Scientist: The target is a bacterial thioesterase domain-containing protein: MSETNNLMETLGITFTHLSSGKVEAVMPVTKSVCQPFGILHGGATIALAESVAGQGSLFLCTQDEKPAGTQVSCNHLSAVKEGDTVHATGTILHLGKTTHLWNIDITTSGGRLVSSVRVLNTILK

The starting minibinder is: VSDREAIIINGRAEGEEQRRLAEELRRILEELVASAPPDIDARFYMYVRSDGIISVLLFLRRR

The two are predicted to dock like this:
Amino acid sequence: MSETNNLMETLGITFTHLSSGKVEAVMPVTKSVCQPFGILHGGATIALAESVAGQGSLFLCTQDEKPAGTQVSCNHLSAVKEGDTVHATGTILHLGKTTHLWNIDITTSGGRLVSSVRVLNTILK
Amino acid sequence: VSDREAIIINGRAEGEEQRRLAEELRRILEELVASAPPDIDARFYMYVRSDGIISVLLFLRRR
């Protein structure tokens, strides 16, 4: 166990693909990421999306550049019950010198669209 | 724009074995990064989950 926990570890986020402008990750829908009714919390979904965008931008950045999330917009489109796994697919829409715009689609294991997310990262030097 | 990919390693170990493996893997990756030539972008991110997953993202490419 790490000496320092972070939110990605806490939420159970695992990256499965990372290349220039493309990121894939998964997050199991455990009790700890659900609302009290056993439905995936929309905030946990947003945290997954921001994690995907953050890691994607880090891969595109140099060591001297640091991405910071400055805007997130999300539509939550369907519920997910505890016991499923959600899949996040991040695709770069705009790769600028000072901004990266990511689209992140979050789906169930069966491919149903759960949330559609946009994340704007500002690139700091 | 380069068509580059991160090296991703996901593995599972439990309890004390996970702690030992994560510590040893971190040590190896830190040495790799420290010994990288100046023209190589070498960075890693490691995630160690309480459910036994160890996940590494390794960036290793020419700057």

All structures and binding effects here are computed predictions, not measurements.

Is Ser2Tyr with Arg61Val better, worse or the same for binding, taking the starting design as our reference?

Colleague: Worse, by prediction. Val61 still touches target Phe59 but cannot reproduce arginine's hydrogen bond to its backbone, and Tyr2 loses serine's faint contact with target Ser20. Either mutation could be responsible.

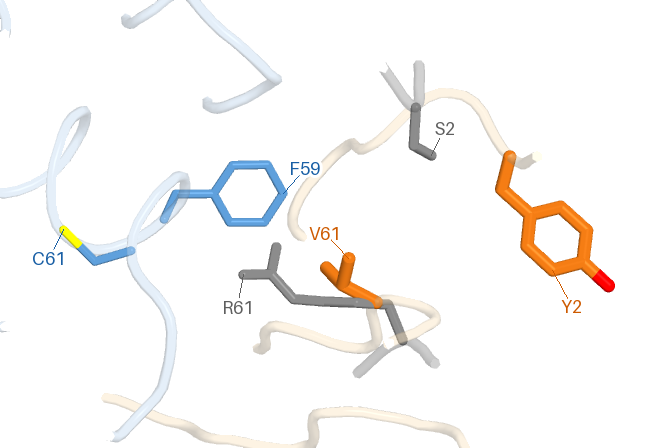
Arg61Val and Ser2Tyr, with old side chains gray, new ones orange, and target Phe59 and Cys61 blue. Only one of the repeated predictions is pictured each time, with dashes for its possible hydrogen bonds; the description keeps to bonds found in a majority of the models.

Scientist: If we introduce Asp41Glu, should the binder improve?

Colleague: No, expect a decline. The longer glutamate hydrogen-bonds to the backbone of target Gln63, but binder Arg63 loses its bond to that residue, and binder Arg61 stops resting against target Phe59. The new contact may displace more useful ones.

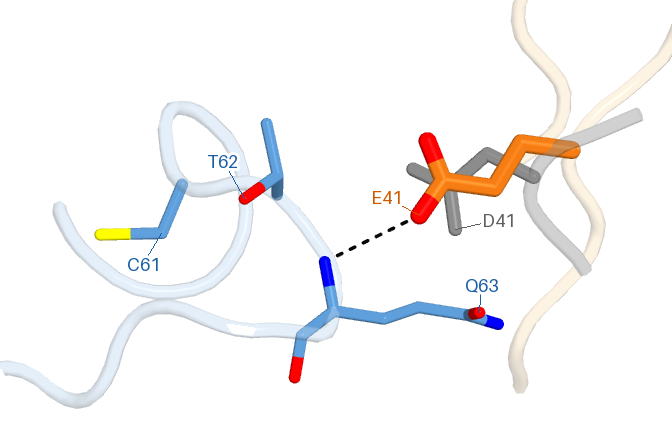
Asp41Glu beside target Cys61, Thr62 and Gln63.

Scientist: Is binding lost with Arg4Lys?

Colleague: No, it's predicted to be preserved. This loop position keeps its backbone hydrogen bond with target Ser20, and its lost contact with target Phe59 seems dispensable. The reference keeps arginine.

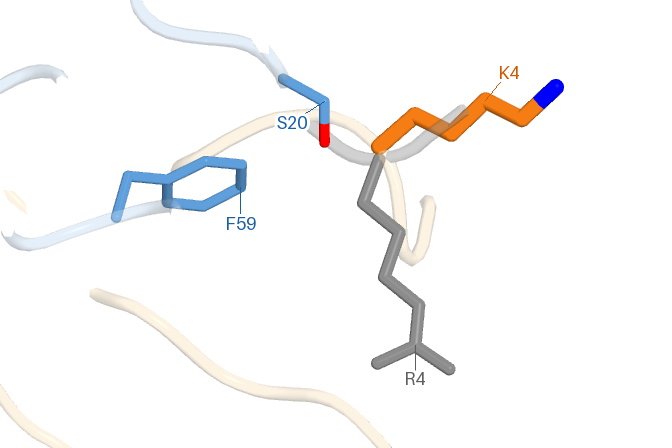
Arg4Lys with target Ser20 and Phe59.

Scientist: True or false: Ala6Gly would cost some binding.

Colleague: True, predicted binding falls. The backbone bond with target Leu18 survives, but the methyl group nestled against target Leu18 and Phe59 is gone, and binder Glu5 loses its packing against target His17. Glycine may also loosen the loop.

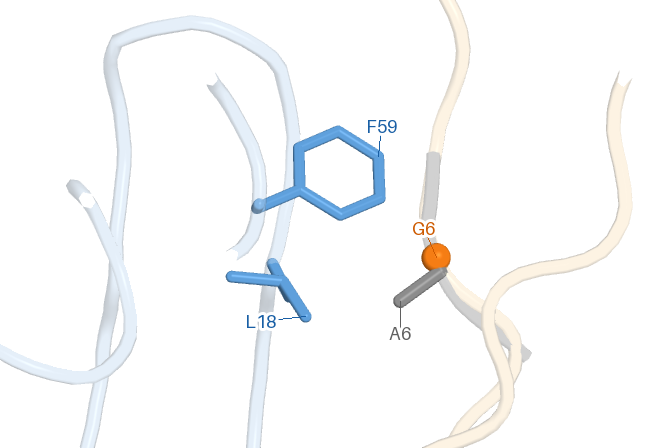
Ala6Gly with target Leu18 and Phe59.

Scientist: Is Ser55Gln better, worse or the same?

Colleague: Better in the predictions, so it becomes the reference. Serine, on the third strand, only grazes target Thr14 and Phe15, whereas glutamine lies against both and hydrogen-bonds to the latter's backbone. Its reach apparently outweighs losses nearby, including binder Asn10's bond to that same backbone.

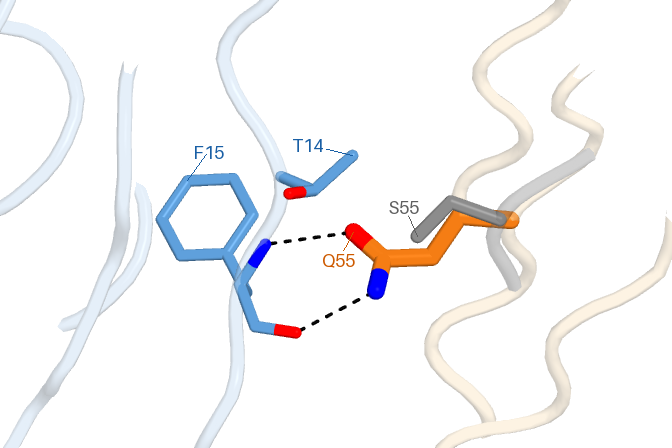
Ser55Gln beside target Thr14 and Phe15.

Scientist: Should we expect an improvement from Ile8Ser?

Colleague: No, expect weaker binding. Isoleucine on the first strand covers target Thr16 and His17, while the small, polar serine finds no lasting contact. Binder Gln55 also slips off target Thr14.

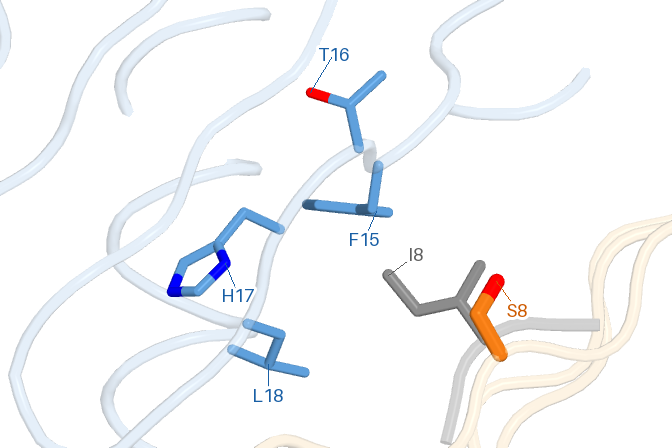
Ile8Ser with target Phe15, Thr16, His17 and Leu18.

Scientist: Is binding lost with Arg49Gln plus Leu57Gln?

Colleague: Yes, predicted binding drops sharply. Position 49 trades a hydrogen bond to the backbone of target Gly12 for one to target Ile13. Gln57 keeps leucine's neighbours, target Phe15 and Gln55, and bonds to the latter, but binder Tyr47 loses target Phe15. Burying a polar amide there may be costly, though this mutant cannot separate the two mutations.

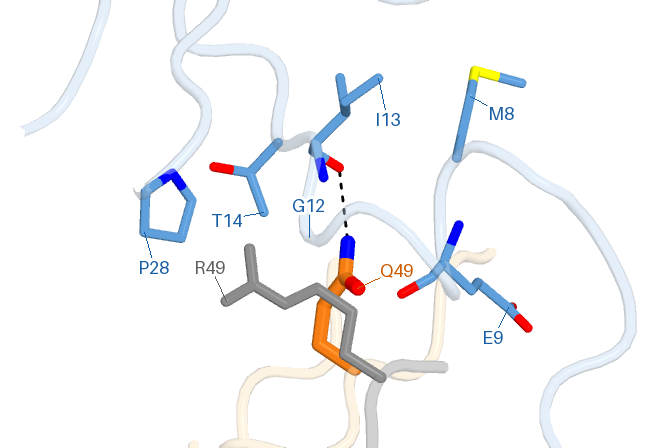
Arg49Gln with target Glu9, Gly12, Ile13 and Thr14.

Scientist: True or false: Leu57Phe would weaken binding.

Colleague: True, the predicted loss is large. The mutant cannot be placed reliably on the target, so its contacts are unknown. Perhaps the rigid ring is too bulky for leucine's space against target Phe15 and Gln55.

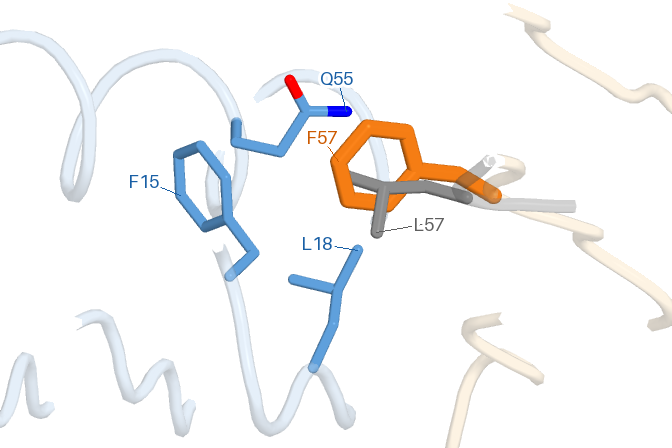
Leu57Phe with target Phe15, Leu18 and Gln55.

Scientist: How does Arg49Gly compare with the reference?

Colleague: About the same, as modelled, so arginine stays. It touches target Gly12 and Thr14 and bonds to the former's backbone, while glycine merely brushes target Glu9. Those arginine contacts seem to bring little net benefit.

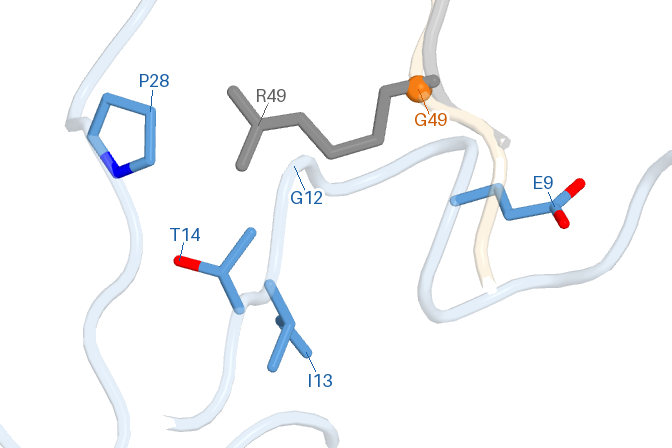
Arg49Gly near target Glu9, Gly12 and Thr14.

Scientist: Would Val1Leu with Ile53Leu improve the binder?

Colleague: Yes, improvement is expected, and both enter the reference. Leu53 settles against target Thr14, which isoleucine hardly reaches, and binder Arg49 now hydrogen-bonds to that threonine. Position 1 has no stable contact before or after in this comparison, but neither mutation can be credited alone.

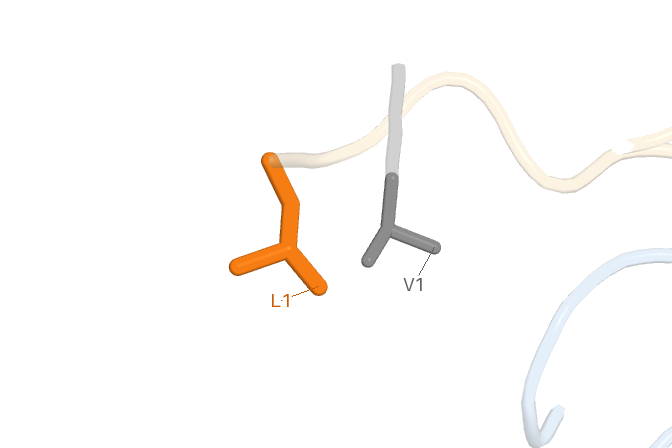
Val1Leu, with the old binder overlaid on the new pose and no target residue close enough to draw.

Scientist: Is binding lost with Arg49His?

Colleague: No, a gain is predicted, and His49 joins the reference. Histidine gives up arginine's hydrogen bonds to target Gly12 and Thr14 but lies against both, while binder Tyr47 picks up target Asn6. A compact ring may fit here with less loss of flexibility.

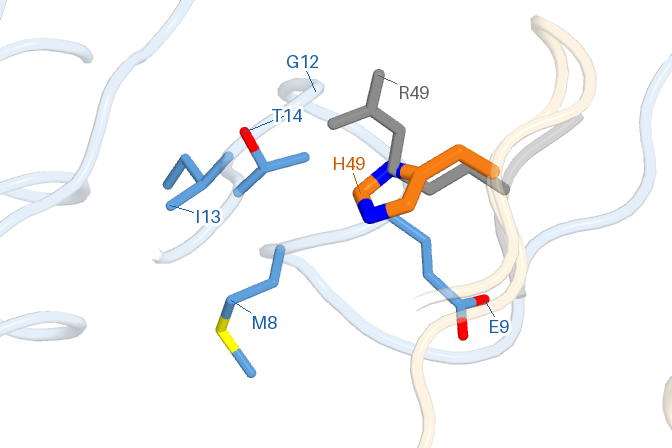
Arg49His with target Glu9, Gly12 and Thr14.

Scientist: True or false: Glu5Tyr would cost some binding.

Colleague: True, a loss is predicted. Glutamate lies along target His17 and Ser19, whereas tyrosine only skims target Phe59. Despite new contacts elsewhere, binder Ser2 and Arg4 lose their hydrogen bonds with target Ser20, suggesting the loop shifts.

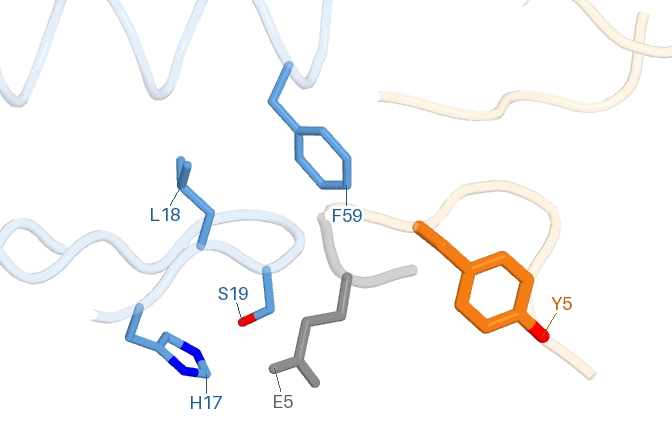
Glu5Tyr with target His17, Leu18, Ser19 and Phe59.

Scientist: Is Val48Leu with Ser50Ala better, worse or the same?

Colleague: Worse, as computed. Position 48 keeps its backbone bond to target Glu9, and position 50 loses only a glancing contact with target Ser2. Farther away, binder Leu1 and Ser2 let go of target Leu95 and Ser20, respectively. The local contacts don't explain the decline.

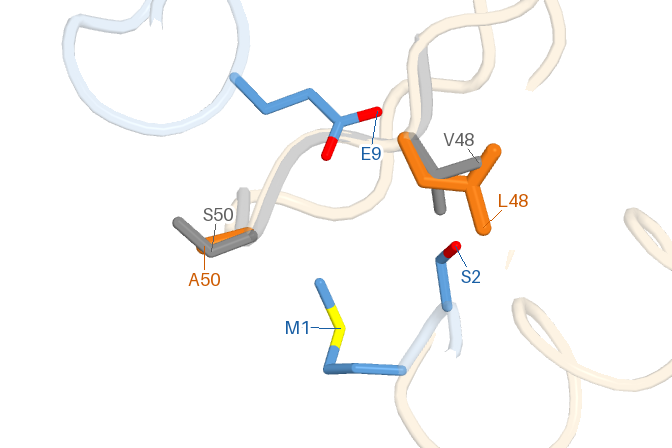
Val48Leu and Ser50Ala with target Met1, Ser2 and Glu9.

Scientist: If we introduce Tyr45Phe, should binding improve?

Colleague: No, expect no meaningful change. Either ring rests on target Leu58, so the hydroxyl appears unnecessary. The reference keeps tyrosine.

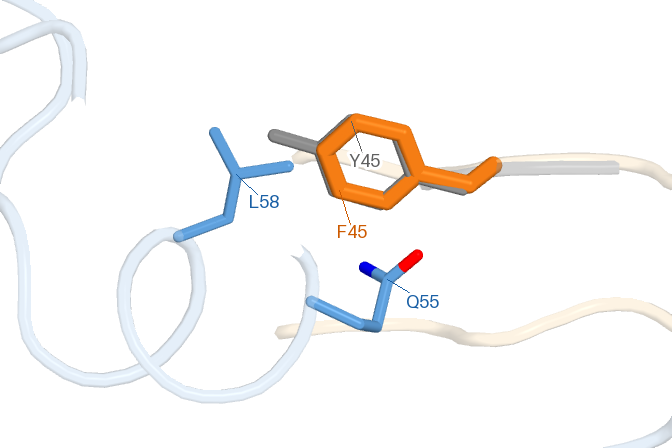
Tyr45Phe beside target Gln55 and Leu58.

Scientist: Does Met46Tyr lose binding?

Colleague: Yes, predicted binding declines. At this second-strand position both side chains scarcely meet target Glu9, so the contacts offer no explanation.

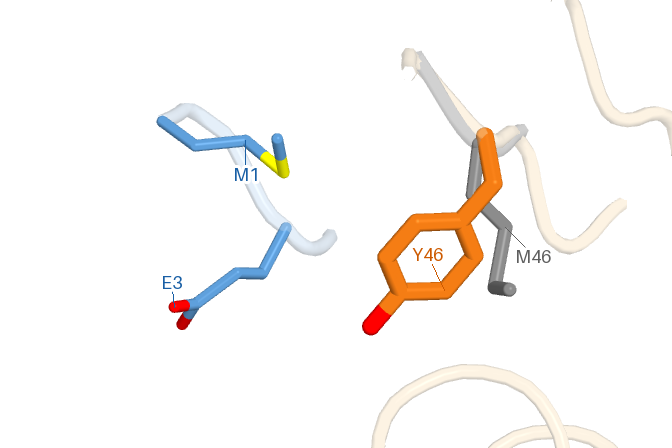
Met46Tyr with target Met1 and Glu3.

Scientist: True or false: Ser50Pro would reduce binding.

Colleague: False; modelled binding is retained. Proline in this loop sits against target Ser2 and Thr4, where serine only grazes the former. The added contact brings no clear benefit, so serine stays.

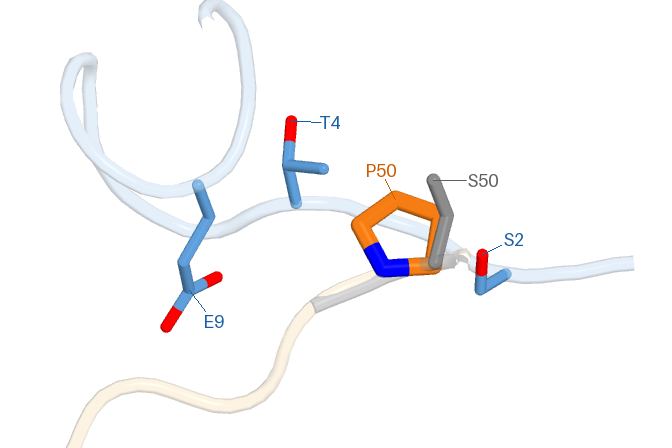
Ser50Pro with target Ser2, Thr4 and Glu9.

Scientist: How does Ala6Asn with Ala42Leu compare?

Colleague: Far worse, by prediction. Asn6 still touches target Leu18 and Phe59, but the backbone bonds from binder positions 6 and 4 to target Leu18 and Ser20 disappear. Leu42 loses alanine's slight contact with target Gln63. Asparagine may pry the loop away, though leucine could contribute.

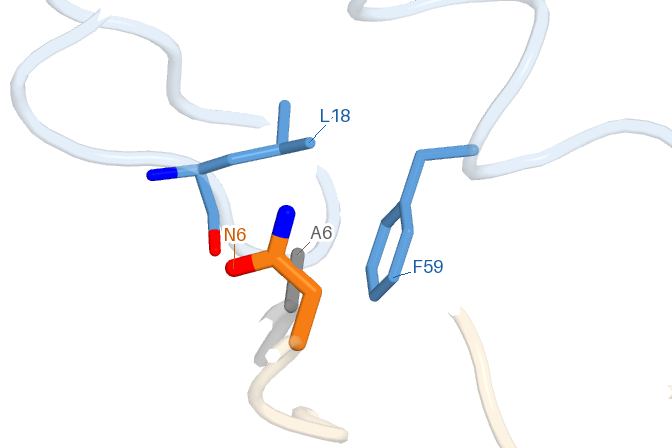
Ala6Asn beside target Leu18 and Phe59.

Scientist: Should Val48Leu with Phe59Leu improve the binder?

Colleague: No, expect a decline. Position 48 again keeps its bond to target Glu9. Binder Phe59 spans target Leu18, Leu58 and Phe59, while leucine reaches only the last. Reduced hydrophobic coverage is a plausible cause, but Val48Leu appears in another unfavorable pair and may share the blame.

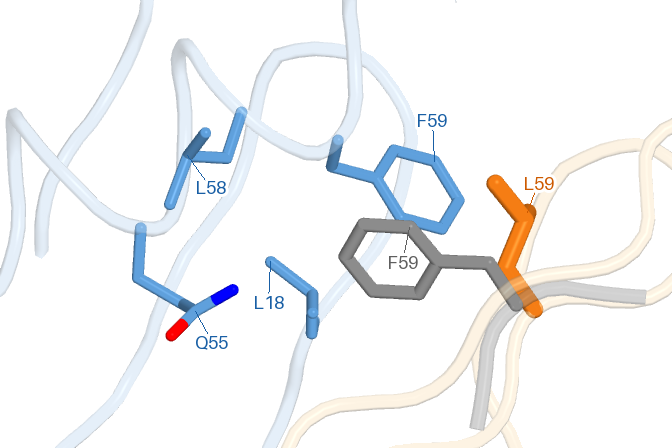
Binder Phe59Leu with target Leu18, Gln55, Leu58 and Phe59.

Scientist: Which design is best overall?

Colleague: The reference carrying Val1Leu, Arg49His, Ile53Leu and Ser55Gln. It is predicted to bind far better than the start, with a confidently modelled interface. Its sequence is: LSDREAIIINGRAEGEEQRRLAEELRRILEELVASAPPDIDARFYMYVHSDGLIQVLLFLRRR

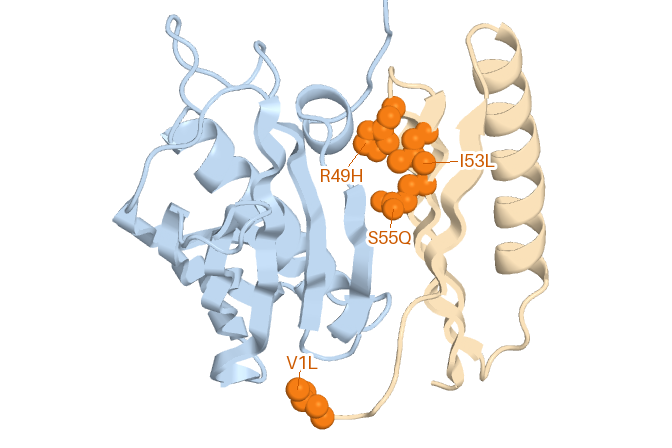
The final complex, with the target pale blue, the binder pale orange and mutated side chains as orange spheres.

Scientist: What does this target want from a binder?

Colleague: The predictions favor hydrophobic cover over target Phe15, Leu18, Leu58 and Phe59, supplied by binder Tyr47, Leu57, Phe59 and either tyrosine or phenylalanine at 45. They also favor a loop held by backbone bonds to target Leu18 and Ser20, with a small alanine at binder position 6 and binder Glu5 and Ile8 against target His17. Along target Gly12 to Phe15, close packing by binder His49, Leu53 and Gln55 appears useful, with glutamine also reaching the target's backbone.

They argue against trimming positions 6 or 8, putting tyrosine at 5 or 46, or lengthening Asp41. Above all, they disfavor phenylalanine at 57 and, less certainly, glutamine there or asparagine at 6. An added hydrogen bond is no guarantee of a predicted gain, especially when neighbouring contacts are lost.